# Side chains at the interface of a minibinder and a DUF3168 protein

The target was a DUF3168 domain-containing protein from the Bacillus cereus group.

Target sequence: MNNLIAFVNTFLNEIFNRYDSNAFYIEADQDQALPYGVFESMSDSTNTNRTREDFIFTVTIYGTFEDMFKLDSISEDIKQGILNGNIKQYCAPFTAAFDYAGRNDVPSQDPFIKVKEVRFKARYYNI

Starting binder sequence: PPFYEAYGALYREIKESGDPRALRLLAEAIAEYQAASARNDGSLDREQYEAFLESLVRRRRAL

Predicted complex (target, then binder):
């Protein structure tokens, strides 16, 4: 779990940094400037067994409407990094597989805040 | 420069102008984009972004 989170953190921040932004595990600093991302993991006990642990990662991207194309670009780079396998370079020497699991816009209580969600699954193999 | 920077610059120009007609145009354009995004899995492809930006530039100039 901790190693997988570190790998995902590095993958996400490589992408976010292209857009002068950062991704944070679980929560960002109180005064974090938009845009930024937050990611979290949830164990998928349905498929977890002795040799494999399955997780669902959710990346939530926050910005303003000034940033709406930038948010879409971040979202697309995440999707492509999962689909083309670029994320795996951060996992060595451990074995993990990743699957894109969709995305959507998320309603916000603040009408000026744009929120996007991107999801992927991870199958983490214990040695 | 990335295409999203051109939109950002136009957004800021309109906001800083304070022109009520330009502000209404921007709000309408954002609403149109959000509706299109909702129909397209929460995103738009590059062609749709370029069309949106071209339309906004044209409509801004017509004011």

All structures and effects on binding were predicted by computation, not measured.

## Helix 1 and the target's helical face

The binder mutation Tyr7Glu placed the first variant below its parent, the starting design, in predicted binding. Tyr7, in helix 1, had hydrogen-bonded to the backbone of target Phe65 and rested against Glu66, Met68 and Phe69. The variant could not be positioned reliably, but a carboxylate probably suited this partly greasy, partly acidic patch poorly.

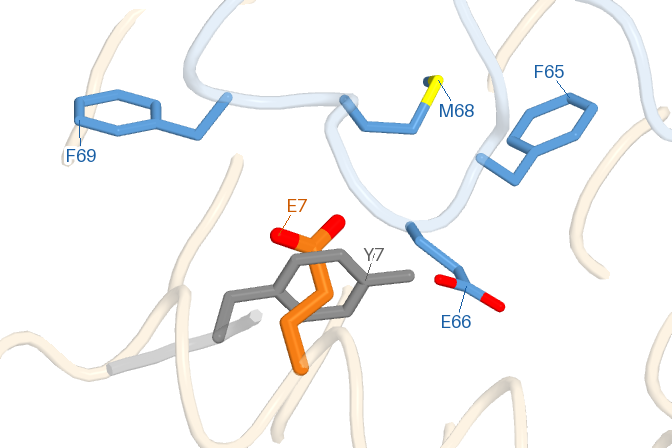
Tyr7Glu, with the old side chain gray, the new one orange, and target Phe65, Glu66, Met68 and Phe69 blue. These views use one predicted model apiece and draw its polar contacts as dashes; some don't hold up in repeat predictions, and the text doesn't count them.

With Tyr7Leu, the complex was expected to form less readily. Again the binder's placement was uncertain. Leucine is hydrophobic but lacks tyrosine's ring and hydroxyl, so both replacements suggested that this site needed aromatic reach, the hydrogen bond, or both.

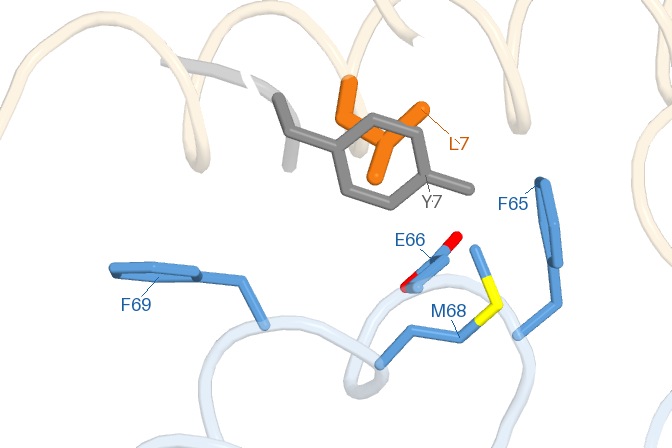
Tyr7Leu beside target Phe65, Glu66, Met68 and Phe69.

## Around target Phe69 and the neighboring strands

Tyr4Val with Tyr49Arg left the modelled interaction about the same. In helix 1, valine kept contact with target Phe69 and Lys70, while binder Pro1 took over at target Tyr19. In helix 3, arginine retained target Phe69 but lost the hydrogen bond to Asp72. Both tyrosines therefore appeared replaceable, although the parent was retained.

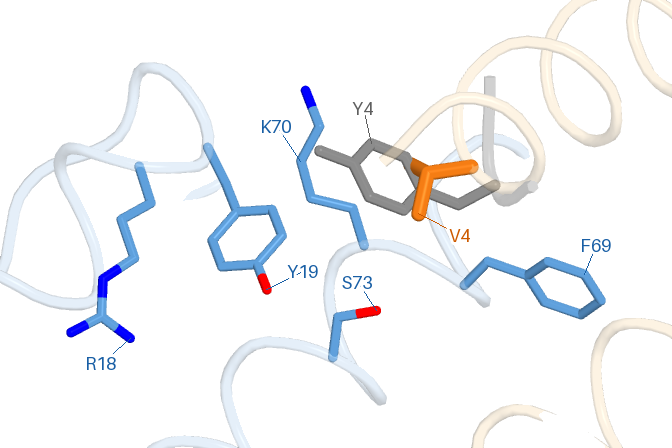
Tyr4Val among target Tyr19, Phe69 and Lys70.

Predictions put Ser37His with Asp41Thr below the parent. Ser37, in helix 2, had only grazed target Asp105 and Lys116, whereas Asp41, in the following loop, had formed a salt bridge with target Arg103. Losing that charge or adding histidine's bulk could have been responsible, but the variant gave no dependable structure.

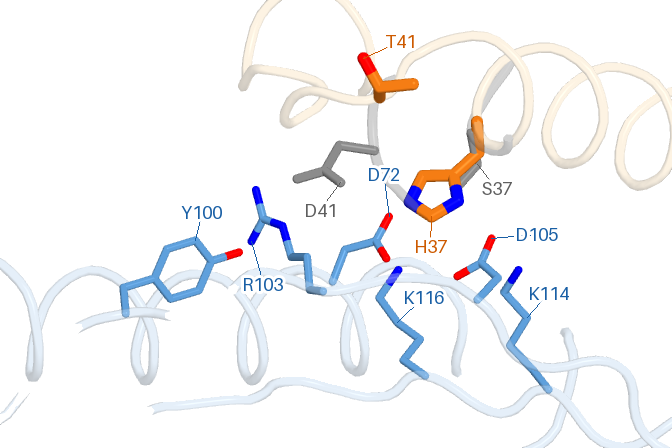
Ser37His and Asp41Thr, laid onto the parent's pose, near target Arg103, Asp105 and Lys116.

A binder carrying Gly42Gln was predicted to associate about as readily as the parent. This loop position exchanged a backbone hydrogen bond to target Lys116 for packing against Arg103 and Asn104, and binder Tyr49 lost its hydrogen bond to target Asp72. Gains and losses apparently balanced, and the mutation was set aside.

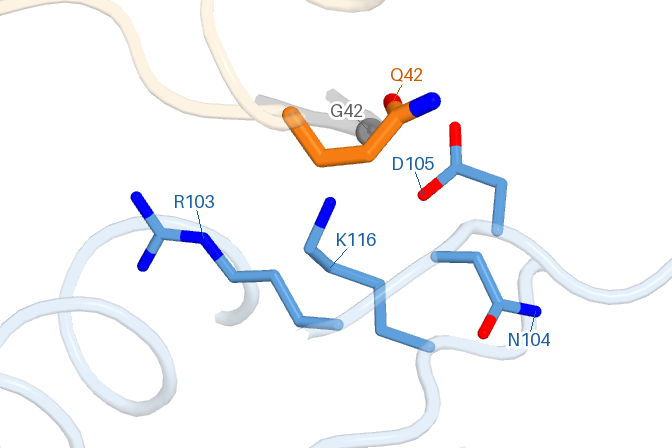
Gly42Gln with target Arg103, Asn104, Asp105 and Lys116.

Ala29Phe with Tyr49Arg reinforced the computed interaction, and this variant became the parent. Ala29, in helix 2, had made no lasting contact, but phenylalanine reached target Phe69, while binder Phe52 lost touch with target Met68 and Phe69. Arg49 again kept Phe69 and gave up Asp72. Contact between the two aromatic rings was a plausible source of the gain, though Ala29Phe was never tested alone.

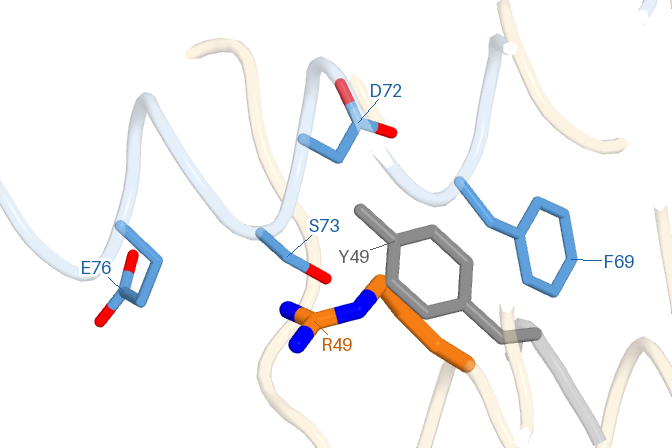
Tyr49Arg facing target Phe69, Asp72, Ser73 and Glu76.

Tyr4Leu came out roughly level with the new parent in predicted binding and was not kept. Leucine touched target Tyr19, Phe69 and Lys70, just as tyrosine had. Unlike position 7, position 4 seemed to need only some nonpolar surface.

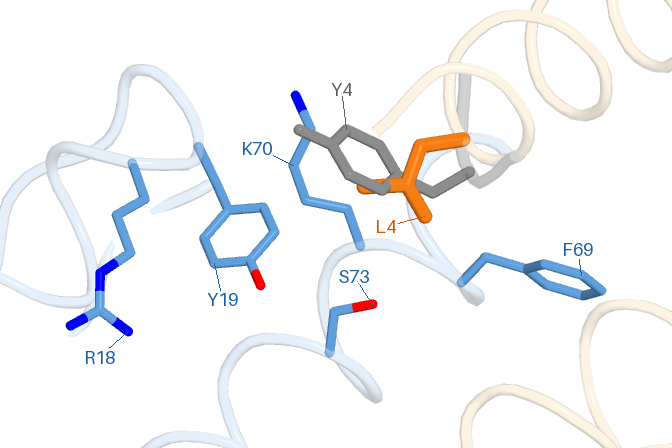
Tyr4Leu against target Tyr19, Phe69 and Lys70.

## The charge at target Glu66

With Arg12Asp, the complex was predicted to form less readily. Arg12, in helix 1, had lain against target Glu66 and formed a salt bridge with it. Aspartate put two negative charges close together, and that repulsion probably outweighed the contacts gained elsewhere.

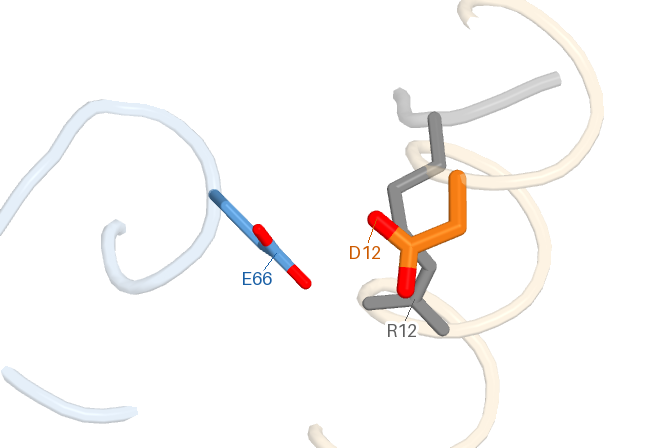
Arg12Asp opposite target Glu66.

## The loop between helices 2 and 3

Ser43Gly greatly strengthened the modelled interaction and was carried forward. Serine had only brushed target Asp72, Glu76 and Arg103, whereas glycine made a backbone hydrogen bond to Arg103. Binder Asp41 also settled against target Tyr100, and binder Arg49 against target Asp72. Glycine allows backbone angles that other residues disfavor, which may have let the loop fit more closely.

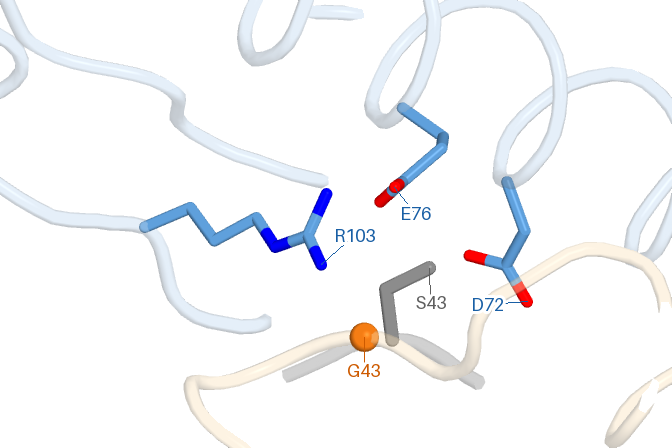
Ser43Gly near target Asp72, Glu76 and Arg103.

Gly43Gln with Asp45Gly fell below this parent in the predictions. Glutamine hydrogen-bonded to target Ser75, Glu76 and the backbone of Asp72, but glycine's backbone bond to Arg103 disappeared. Binder position 45 lost a marginal contact with target Glu76. More hydrogen bonds thus brought no advantage, perhaps because the pair disturbed the loop's preferred shape.

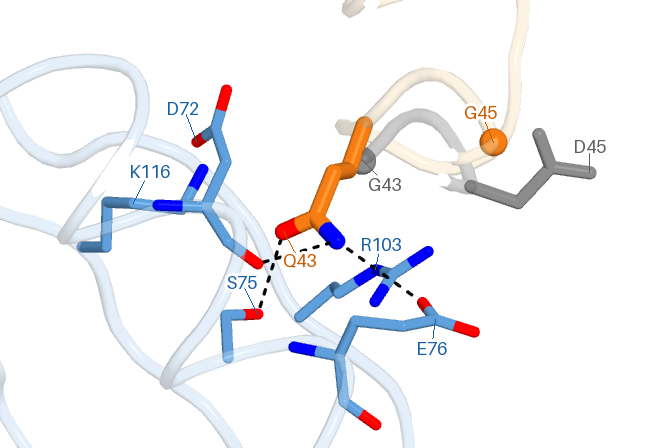
Gly43Gln and Asp45Gly with target Asp72, Ser75, Glu76 and Arg103.

## The flanks of helices 1 and 2

Given Gly8Tyr and Gln34Tyr, the binder was expected to associate far less readily. Both original residues had scarcely reached the target. Tyr8 met target Glu66, Asp67 and Lys70, hydrogen-bonding to Asp67, while Tyr34 met target Phe65, Met68, Asp105 and Lys114. These added contacts did not explain the large decline, though the rings may have crowded the interface or screened charged groups from water.

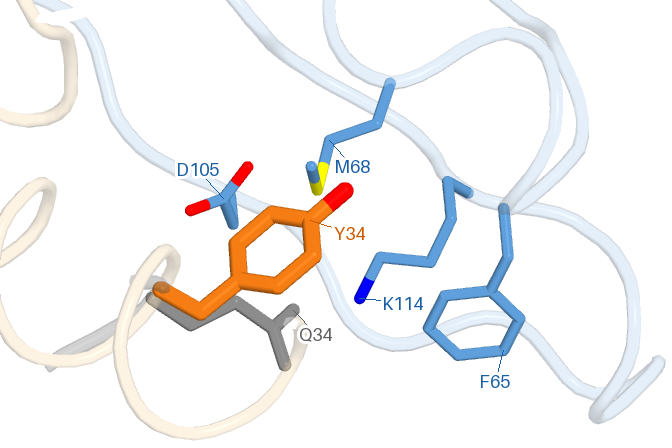
Gln34Tyr beside target Phe65, Met68, Asp105 and Lys114.

Phe3Glu with Tyr4Val reinforced the predicted interaction, giving the next parent. Glu3 still lay against target Phe69, and Val4 kept Phe69 and Lys70 while leaving target Tyr19 to binder Pro1. Hydrogen bonds returned from binder Tyr7 to target Phe65 and from binder Gly42 to target Lys116, although Arg49 left target Asp72. The binder may have seated better, but neither mutation could be credited alone.

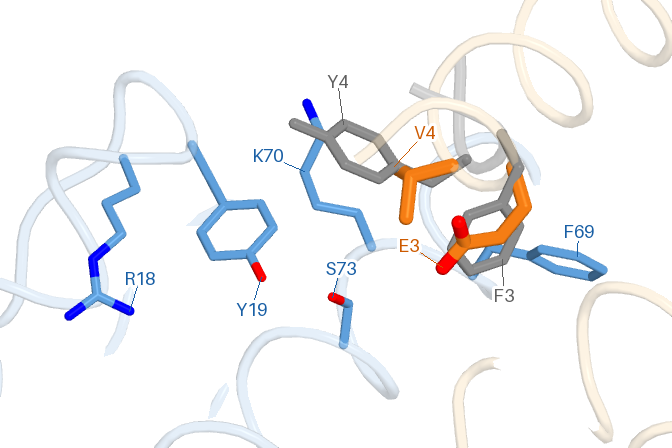
Phe3Glu and Tyr4Val near target Tyr19, Phe69 and Lys70.

## The loop at target Lys79 and Arg103

Asp41Glu with Leu44Phe was computed to bind about as well as the parent, which was retained. Glu41 preserved the salt bridge to target Lys79, the hydrogen bond to Tyr100 and the backbone bond to Arg103. Its salt bridge to Arg103 was lost, as was binder Gly43's bond there. Phe44 kept leucine's backbone hydrogen bond to target Asp72, a contact that requires no particular side chain.

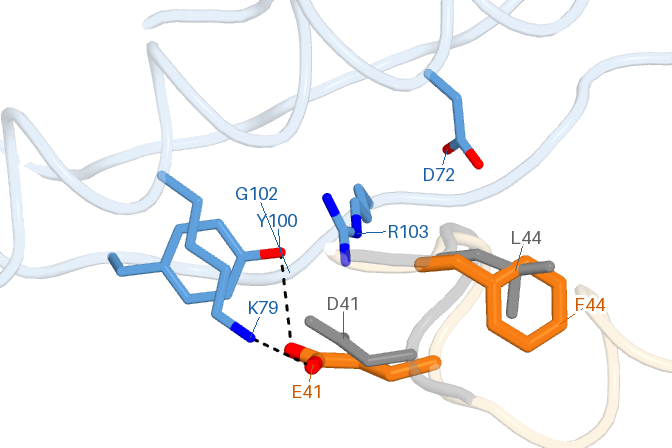
Asp41Glu and Leu44Phe with target Asp72, Lys79, Tyr100 and Arg103.

## The binder's amino terminus and the interface rim

With Glu3Met, the complex was expected to form less readily. Methionine still touched target Phe69, but binder Leu44 lost its backbone bond to target Asp72. This single change suggested that glutamate offered something beyond packing, although the local contacts did not reveal what.

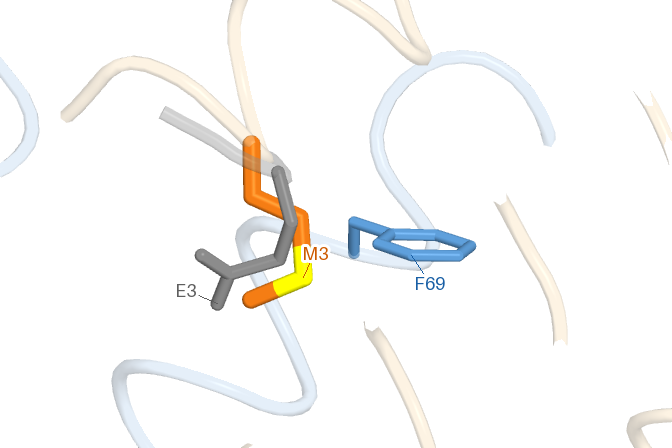
Glu3Met beside target Phe69.

Glu3Lys with Arg49Phe severely undermined the modelled interaction. Lys3 hardly reached target Phe69, while Phe49 added target Asp72 to arginine's contacts with Phe69 and Ser73. In the binder's loop, Asp41 lost its salt bridge to target Arg103 and Leu44 its bond to target Asp72. Either the charge reversal or the new ring could have shifted the binder.

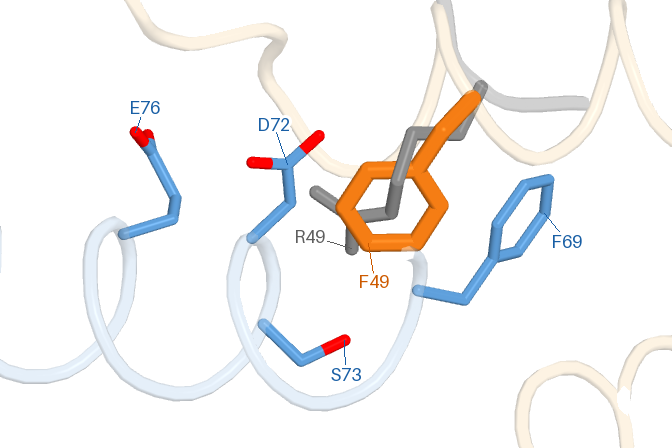
Arg49Phe facing target Phe69, Asp72, Ser73 and Glu76.

Predictions placed Gly8His with Ser37Arg far below the parent. The small original residues had only skimmed the target. His8 hydrogen-bonded to target Glu66, and Arg37 formed salt bridges with target Asp72 and Asp105 but approached the positive Lys114 and Lys116. The loop lost its packing against target Tyr100 and its backbone bond to Asp72. Repulsion or crowding may have outweighed the new bonds.

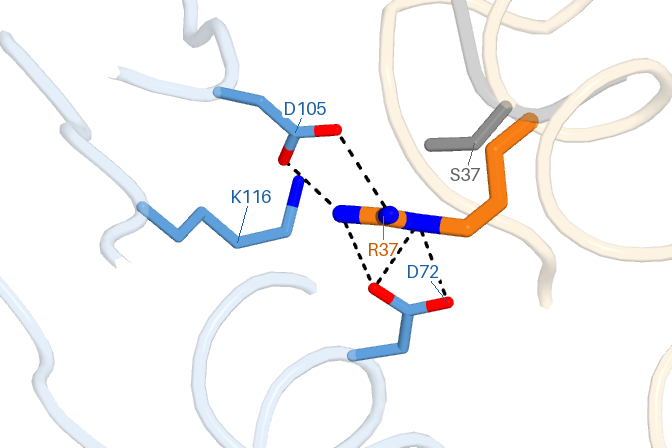
Ser37Arg among target Asp72, Asp105 and Lys116.

After Pro1Ser and Arg46Glu, the complex was predicted to form about as readily, and the parent stayed. Serine gave up proline's contact with target Tyr19 and only grazed Ser73. Position 46, in helix 3, made no steady contact with either charge, so both sites seemed peripheral.

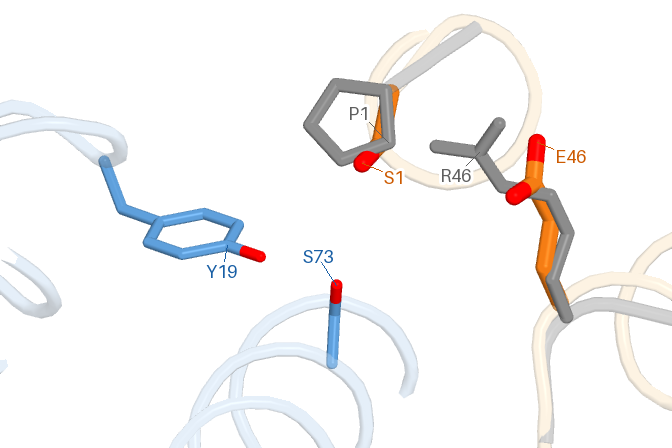
Pro1Ser and Arg46Glu with target Tyr19 and Ser73.

## The whole interface

The best design combined Phe3Glu, Tyr4Val, Ala29Phe, Ser43Gly and Tyr49Arg. Its predicted binding was far better than the starting design's, and its interface was modelled with confidence.

Final binder sequence: PPEVEAYGALYREIKESGDPRALRLLAEFIAEYQAASARNDGGLDREQREAFLESLVRRRRAL

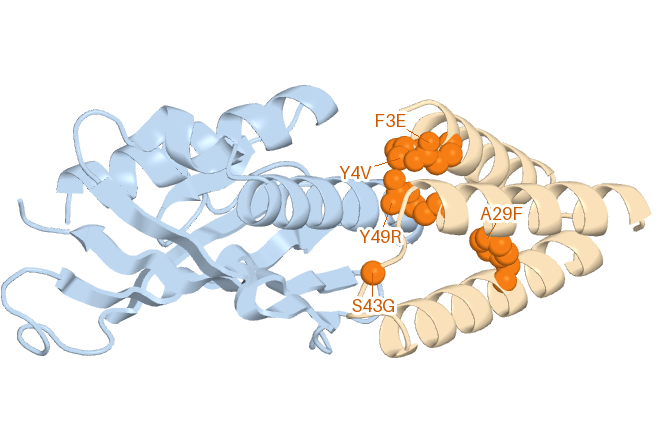
The final complex, with the target pale blue, the binder pale orange, and side chains that differ from the start as orange spheres.

The predictions favored aromatic and other nonpolar side chains over target Phe65, Met68 and Phe69, supplied by binder Tyr7, Tyr11, Phe29, Ile30, Tyr33 and Leu53. Around that patch, they favored a positive Arg12 opposite target Glu66 and glutamate over methionine at position 3, while accepting aliphatic residues at 4 and arginine at 49. In the loop, they favored an acidic residue at 41 facing target Lys79 and Arg103, and glycine at 43 for close backbone contact.

They disfavored glutamate or leucine at binder position 7 and a negative charge at 12. Variants with bulkier residues at 8, 34 or 37, or with Lys3 and Phe49, also fared worse, although those mutations were tested only in pairs. At the rim of this site, extra contacts alone were a poor guide to predicted binding.